# Mutating an antibody Fv against the ribonuclease P protein

The target is the protein component of ribonuclease P, the tRNA-processing enzyme, from Actinomycetes. The binding site combines its last helix and C-terminal tail with an arginine-rich strand and nearby proline-rich loops.

Target sequence: MLPSENRLRRRDDFGTAVRRGRRAGRPHLVVHLSSGNDPHPAAETPLPPRAGFVVSKAVGNAVTRNRVKRRLRHLVRDRLSGLPPGSLVVVRALPGADGATYDQLARDLDAALERLLGGVRP

The binder is an antibody Fv with a heavy chain (HC) and a light chain (LC), each numbered sequentially rather than by an antibody scheme.

Starting design: VH: QVQLVQSGAEVKKPGASVKVSCKAFGYTFTDHSIHWVRQAPGQGLEWVGWIRPDYGMTRYAQKFQGRVTMTRDTSISTAYMELSRLRSDDTAVYYCARNNFEGDITYIDYWGQGTMVTVSS VL: DIQMTQSPSSVSASVGDRVTIACQASQSISDFLNWYQQRPGKAPQLLIYKASSLRSGVPSRFSGSGSGTDFTLTINSLQPEDFATYYCQQSDSFPFTFGGGTKLEIK

Folding the sequences together gives this model.
């Protein structure tokens, strides 16, 4: 489960990550990453990264969707330290994610993040 | 106008450390990751790692994990690579290189001139 | 790690010739492949990114193709300045590995 300070909750913030961020697609998921702005030039502690998850009805019934979402939350939690301060991350499950193993989802997430984190977005 | 200028050649004994600098010109330093790539004499290119200068996050090739440290000083637009416990097979030209991206692809668009590091007894 | 295999390791050719250099990945990297040129004594320079996109300023005699695991760099009508070593690099996942290089020499 993600700590509360790392949860993306606002609809506007989901929209920012999806529309203004970079995206990377993998067989079982898509990652959107938007770099955040440092809100305080006086060297204040930057906001922590925040993550949100999208698992549509195309993935399966409610039980299946909740299982997939829980697995993705766990995978992202283990990777929070590698995300830019103030960033917004949205992970969207694709059809077939319910049939993937945990390790397959992990490889997809890591490959997507590695490509997105290699570029620095102003 | 984009330019990466590296520190001068180094000669070291086995077991020592070396720190190579890479000063960036002509762009906003914190907007682009820096790769480090080495090339032993007569050999191919080998990726060592990279650093994001905005918050200092690094990734290293497993071969160098535990021996390499990449840092930066954003006030002087400079990246650093330090390699410790040097061996003779660390003799190489070490390049810093600027990352760029387009869509979901990342690539190197500018290279420093290289720094020769020679490790000999 | 994704292994990148280039072939041939060297090739001799004349000005005006057409040369093809191959690069093979040990697993699919989609089209996340870059090509670099390194002239003797110089740092490498980007030629092609995303398998087939030419960097601004690169002559049209250079072209790249491929996806998945098999990629080629083609140089049509070689010029004297094209005699160099060529490297592929995958940018699909860390570490961003290079091929072993192909040295292009004048006959």
């Amino acid at each position: 489960m993600l700590p509360s300070e790392n949860r993306l909750r606002r609809r506007d913030d989901f929209g920012t990550a999806v529309r203004r961020g970079r995206r990377a697609g993998r067989p079982h998921l898509v990652v959107h990453l938007s770099s955040g702005n440092d809100p305080h030039p006086a060297a204040e502690t930057p906001l922590p990264p925040r993550a949100g998850f999208v698992v549509s009805k195309a993935v399966g019934n409610a039980v299946t969707r909740n299982r997939v979402k829980r697995r993705l939350r766990h995978l992202v939690r283990d990777r929070l330290s590698g995300l830019p301060p103030g960033s917004l991350v949205v992970v969207r499950a694709l059809p077939g994610a319910d049939g993937a193993t945990y390790d397959q989802l992990a490889r997809d997430l890591d490959a997507a993040l590695e490509r997105l984190l290699g570029g620095v977005r102003p | 106008q984009v330019q990466l200028v590296q520190s001068g050649a180094e000669v070291k004994k086995p077991g020592a450390s070396v720190k190579v600098s890479c000063k960036a010109f002509g762009y906003t330093f914190t907007d682009h990751s820096i790769h480090w790539v080495r090339q032993a004499p007569g050999q191919g290119l080998e990726w060592v790692g990279w650093i994001r200068p905005d918050y200092g996050m690094t990734r290293y090739a497993q071969k160098f994990q535990g021996r390499v440290t990449m840092t930066r000083d954003t006030s002087i637009s400079t990246a650093y690579m330090e390699l410790s416990r040097l061996r003779s097979d660390d003799t190489a030209v070490y390049y810093c290189a600027r990352n760029n991206f387009e869509g979901d692809i990342t690539y190197i668009d500018y290279w420093g001139q290289g720094t020769m590091v020679t490790v000999s007894s | 790690d994704i292994q990148m295999t280039q072939s041939p390791s060297s090739v001799s050719a004349s000005v005006g010739d057409r040369v093809t250099i191959a690069c093979q990945a040990s697993q699919s990297i989609s089209d996340f492949l870059n090509w670099y040129q390194q002239r003797p004594g110089k740092a490498p320079q980007l030629l092609i990114y995303k398998a087939s996109s030419l960097r601004s300023g690169v002559p049209s005699r250079f072209s790249g193709s491929g996806s998945g695991t098999d990629f080629t760099l083609t140089i049509n009508s070689l010029q004297p300045e094209d005699f160099a070593t060529y490297y592929c690099q995958q940018s699909d996942s860390f570490p961003f590995t290079f091929g072993g290089g192909t040295k292009l020499e004048i006959k």

All structures and binding changes here are computed predictions, not laboratory measurements. At the start, HC Ser33, Arg52 and Asn99 hydrogen-bond to the target backbone from Leu117 to Gly119. HC Phe101 lies against target Arg22 and Gly119, and LC Asp92 forms a salt bridge with target Arg26. Each round mutates the best design so far, called the parent.

1. Q: Is the HC H32Y variant predicted to bind more tightly than the parent? A: Yes, it is. The histidine in CDR-H1 only grazes target Val120, and so does the tyrosine. HC Arg52 gains contact with target Leu117, so the larger ring may help indirectly, though its own contacts do not explain the gain. The mutation is kept.

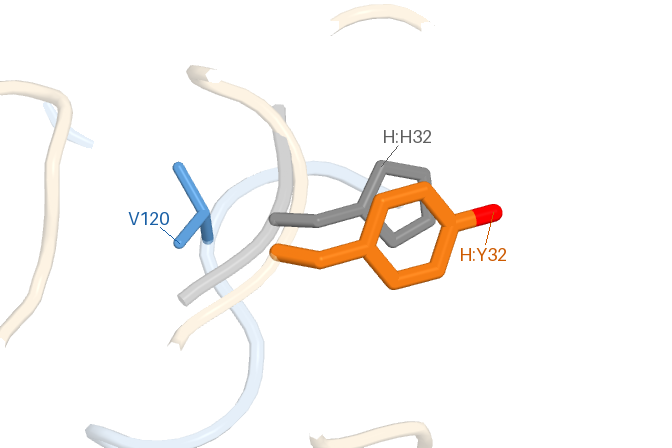
HC H32Y beside target Val120, with the old side chain gray, the new one orange and the target blue. Throughout, dashed lines are the polar contacts of just the one model drawn; the description keeps to bonds found in a majority of the models.

2. Q: Would LC F94Y likely compromise the binder's hold? A: Unlikely; the hold is predicted to tighten. The CDR-L3 phenylalanine rests on target Glu114 and hydrogen-bonds to it through its own backbone. Tyrosine loses that bond but lies against both Glu114 and Arg115, and its polar tip may suit this charged patch. Elsewhere, HC Arg52 trades packing against target Leu117 for a hydrogen bond to Ser35, and HC Tyr55 lets go of target Gly82 and Leu83. This variant becomes the parent.

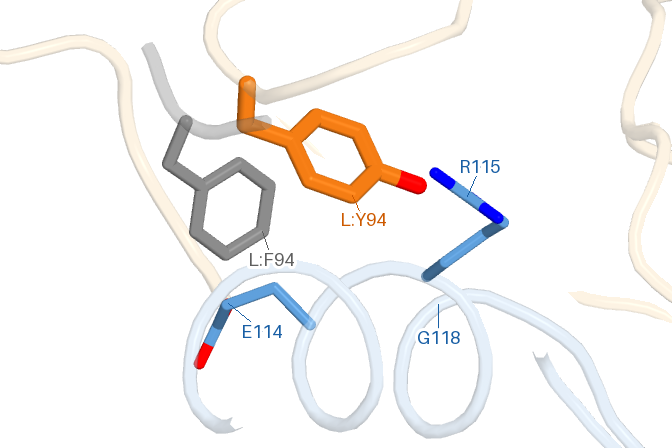
LC F94Y with target Glu114, Arg115 and Gly118.

3. Q: Does the HC F101R variant hold the target more tightly? A: Seemingly not; its predicted grip loosens greatly. In the parent, this CDR-H3 phenylalanine touches target Arg22, Gly119, Val120 and Arg121. With arginine, no reliable complex emerges. Losing the ring and placing a positive charge among target arginines probably both hurt, and the parent stays.

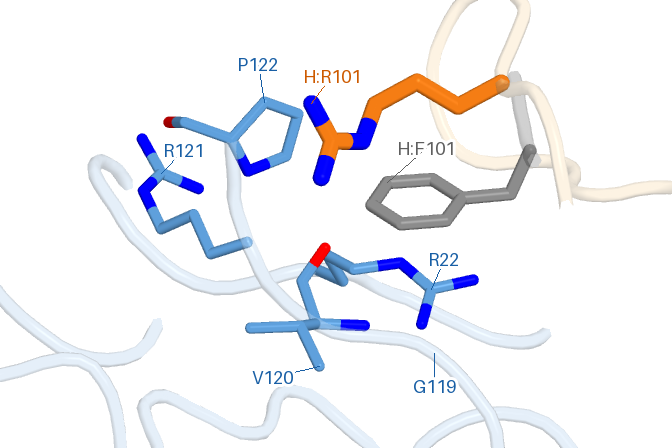
HC F101R laid onto the parent's pose, with target Arg22 and Gly119 to Pro122.

4. Q: Does HC D54Y leave predicted binding better or worse than the parent's? A: Far worse. The CDR-H2 aspartate sits against target Val120, whereas the tyrosine variant cannot be placed with confidence. The ring may be too bulky here, or the negative charge may be missed on this basic target. The mutation is dropped.

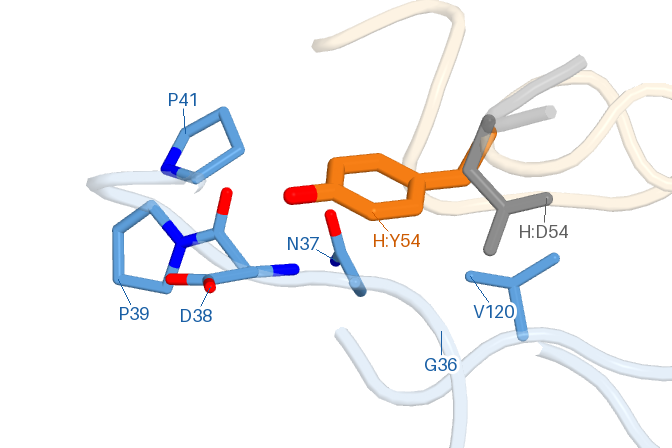
HC D54Y laid onto the parent's pose, with target Gly36 to Pro39, Pro41 and Val120.

5. Q: Relative to the parent, is HC Y55F + HC T106F a tighter or a looser binder? A: Much looser, by prediction. HC Tyr55 lies on target Pro84 and Pro85, while HC Thr106 in CDR-H3 brushes target Arg22 and Arg115. The double mutant has no dependable binding geometry, and this round alone cannot assign blame. Neither mutation is kept.

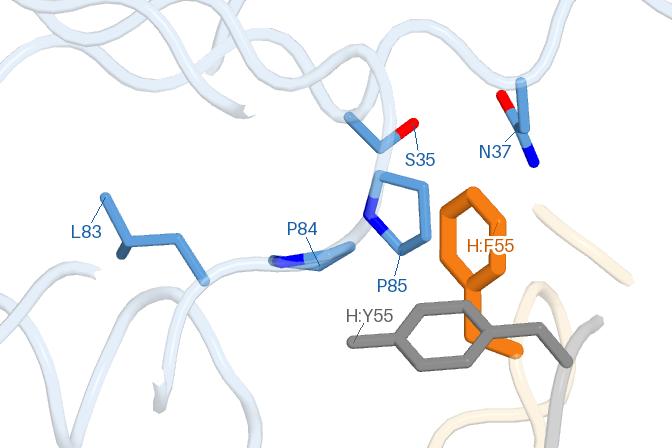
HC Y55F with target Ser35, Asn37 and Leu83 to Pro85.

6. Q: How does HC Y32K rate as a change to binding? A: Very harmful, the prediction suggests. The tyrosine hardly reaches target Val120, yet lysine leaves the complex without a trustworthy arrangement. Since histidine and tyrosine both fare better, this position may need a ring to support the loop, or may not tolerate a full positive charge. Tyrosine stays.

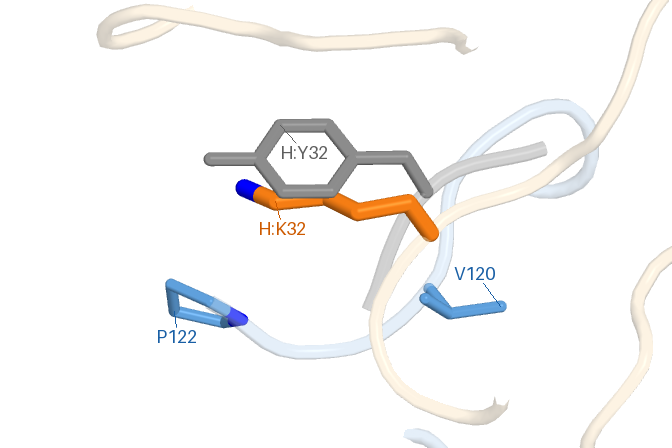
HC Y32K with target Val120 and Pro122.

7. Q: Does the HC S33A variant bind more tightly than the parent? A: No; computed binding is far weaker. The CDR-H1 serine hydrogen-bonds to the backbone of target Gly118. Alanine lacks the hydroxyl, and its variant finds no convincing fit. So large an effect from so small a change suggests that this bond anchors the tail. Serine is retained.

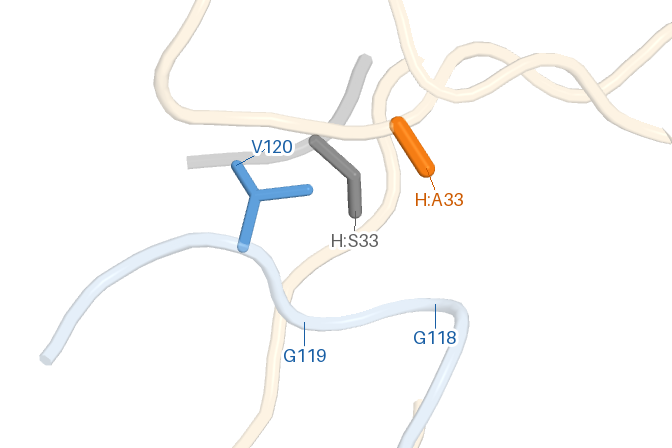
HC S33A with target Gly118, Gly119 and Val120.

8. Q: Would HC P53F likely compromise the hold? A: Yes, the predicted hold suffers severely. The proline makes no lasting target contact and the variant's placement is uncertain, so contacts offer no explanation. Proline's rigidity may shape CDR-H2 so that neighbouring HC Arg52 meets the target backbone. The parent is unchanged.

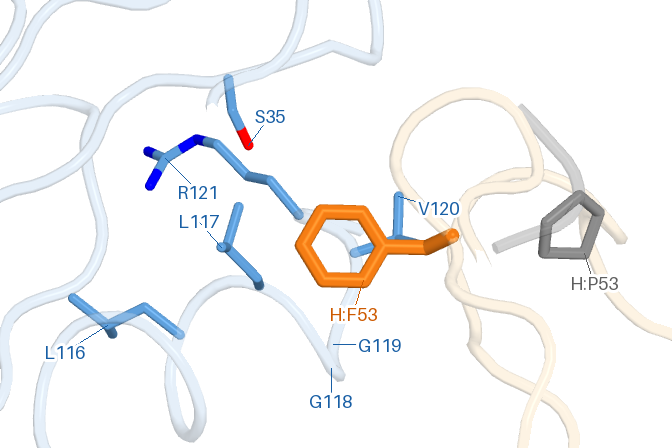
HC P53F laid onto the parent's pose, with target Ser35 and Leu116 to Arg121.

9. Q: Does HC Y55F alone give a tighter hold? A: Seemingly not; the modelled grip stays similar. Phenylalanine covers target Pro84 and Pro85 as tyrosine does, although HC Asp54 loses touch with target Val120. The hydroxyl appears dispensable, which points to HC T106F, alone or in combination, as the problem in round 5. The parent keeps its tyrosine.

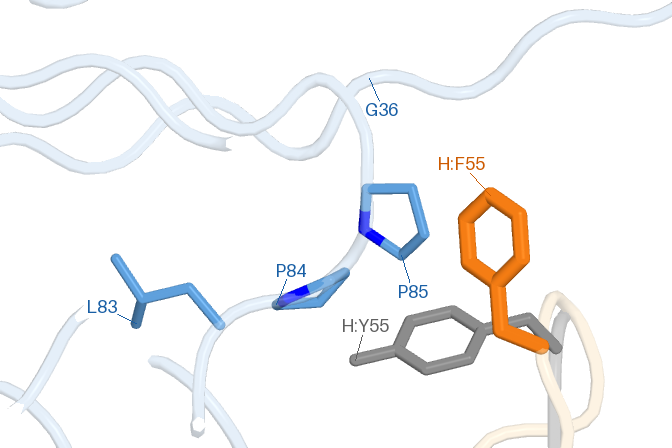
HC Y55F with target Gly36 and Leu83 to Pro85.

10. Q: Does HC N99L leave predicted binding better or worse? A: Better. In this parent the CDR-H3 asparagine only skims target Gly118 and Gly119, and leucine does likewise. Around it, HC His35 gains a hydrogen bond to the target Gly118 backbone and HC Tyr32 meets target Pro122, while HC Asp54 leaves target Val120. Leucine may help by reseating the tail among these neighbours. It is carried forward.

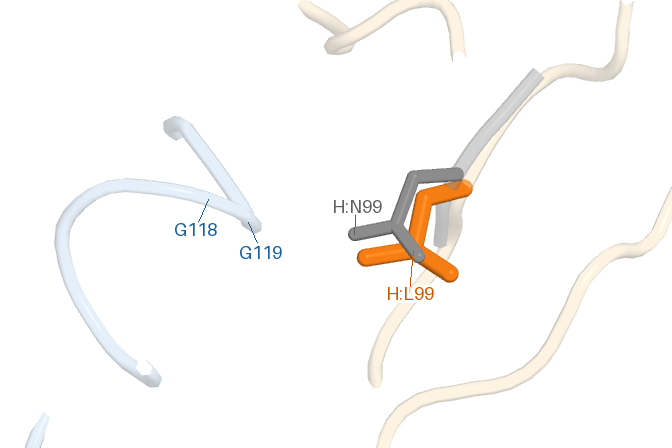
HC N99L with target Gly118 and Gly119.

11. Q: Is HC T106S + LC S91D a tighter or a looser binder than the parent? A: Tighter, as modelled. LC Ser91 in CDR-L3 scarcely touches target Arg115, whereas aspartate forms a salt bridge with it and a hydrogen bond from its own backbone. HC Thr106 has no steady contact in this parent, and serine just brushes that same arginine. HC Phe101 extends onto target Arg115 and Leu116, and HC Gly103 bonds backbone to backbone with target Arg23. Meanwhile, HC Asp31 and Tyr32 lose target Pro122, and HC Tyr55 loses target Pro84. The charge pair plausibly contributes, but neither mutation is tested alone. Both are kept.

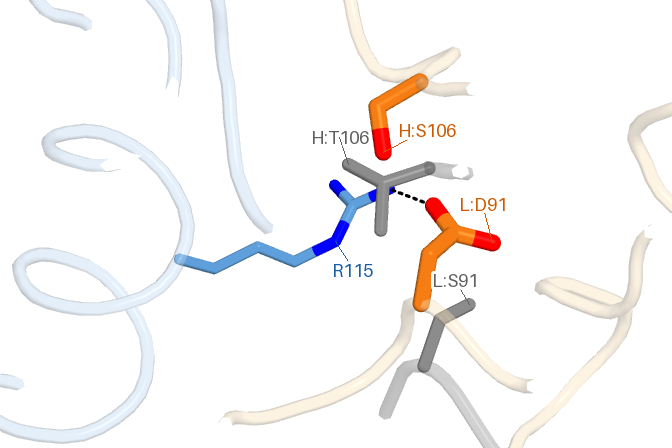
HC T106S + LC S91D with target Arg115.

12. Q: How does HC F101V rate as a change to predicted binding? A: Harmful, most likely. Phenylalanine now spans target Arg22, Arg115, Leu116 and Gly119, while valine reaches only Arg22. HC Tyr55 regains target Pro84, but the bond from HC Gly103 to target Arg23 disappears. Valine is hydrophobic yet seems too small to bridge strand and helix, and it is dropped.

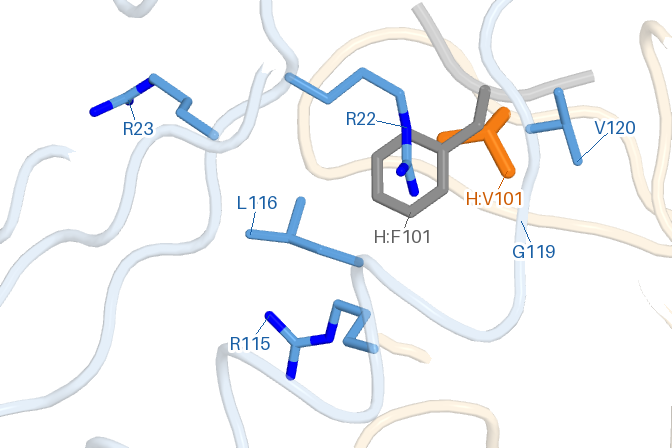
HC F101V with target Arg22, Arg23, Arg115, Leu116, Gly119 and Val120.

13. Q: Does the HC F101Q variant bind more tightly than the parent? A: No; predicted binding is much weaker. Glutamine touches target Gly119 and hydrogen-bonds to its backbone, but gives up the ring's other contacts. HC Gly103 and Asp104 lose contacts with target Arg23, though HC Tyr55 again recovers target Pro84. A polar bond apparently cannot replace broad aromatic packing, so phenylalanine stays.

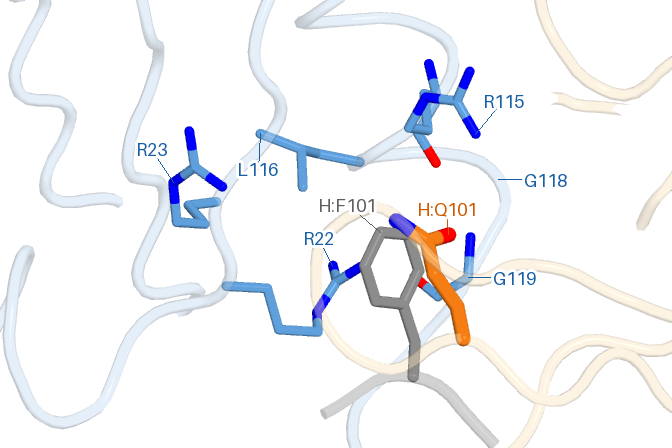
HC F101Q with target Arg22, Arg23, Arg115, Leu116, Gly118 and Gly119.

14. Q: Would HC R59H likely compromise the hold? A: Unlikely; the predicted hold stays about the same. The CDR-H2 arginine forms a salt bridge with target Glu114, which histidine replaces with a hydrogen bond, while HC Asp31 gains packing against target Arg121. Either polar partner seems to serve the glutamate. The parent is retained.

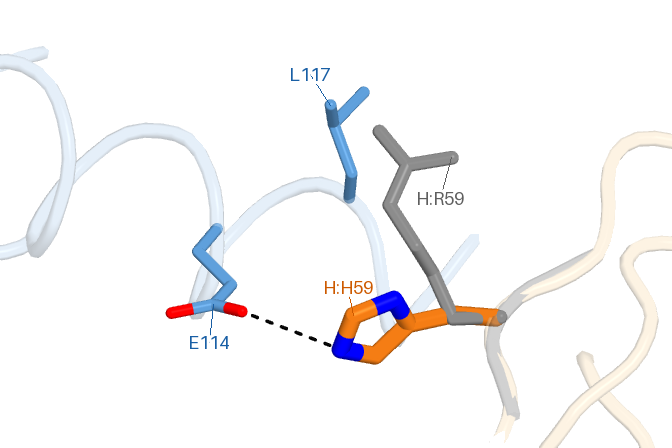
HC R59H with target Glu114 and Leu117.

The best design comes from round 11 and carries HC H32Y + N99L + T106S and LC S91D + F94Y. It is predicted to bind far better than the starting design, with a confidently modelled interface.

Final design: VH: QVQLVQSGAEVKKPGASVKVSCKAFGYTFTDYSIHWVRQAPGQGLEWVGWIRPDYGMTRYAQKFQGRVTMTRDTSISTAYMELSRLRSDDTAVYYCARLNFEGDISYIDYWGQGTMVTVSS VL: DIQMTQSPSSVSASVGDRVTIACQASQSISDFLNWYQQRPGKAPQLLIYKASSLRSGVPSRFSGSGSGTDFTLTINSLQPEDFATYYCQQDDSYPFTFGGGTKLEIK

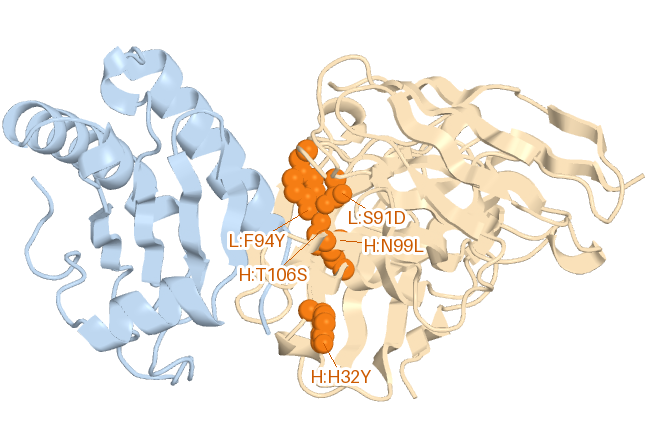
The final complex, with the target pale blue, the binder pale orange and side chains that differ from the start as orange spheres.

The predictions favor a binder that grips the target backbone from Leu117 to Gly119 with hydrogen-bonding side chains, here HC Ser33, His35 and Arg52. They favor a large aromatic residue at HC 101 to bridge strand, helix and tail, and tyrosine at LC 94 against target Glu114 and Arg115. Acidic residues meet the target's arginines: LC Asp91 pairs with Arg115, LC Asp92 with Arg26, HC Asp104 with Arg23 and HC Asp31 with Arg121, though none is tested alone. Despite little direct contact, tyrosine is preferred at HC 32, proline at HC 53 and leucine at HC 99. HC 55 accepts tyrosine or phenylalanine, and HC 59 arginine or histidine. The predictions disfavor lysine at HC 32, loss of the HC 33 hydroxyl, small, polar or positive replacements at HC 101, and bulky aromatics at HC 53, HC 54 and probably HC 106.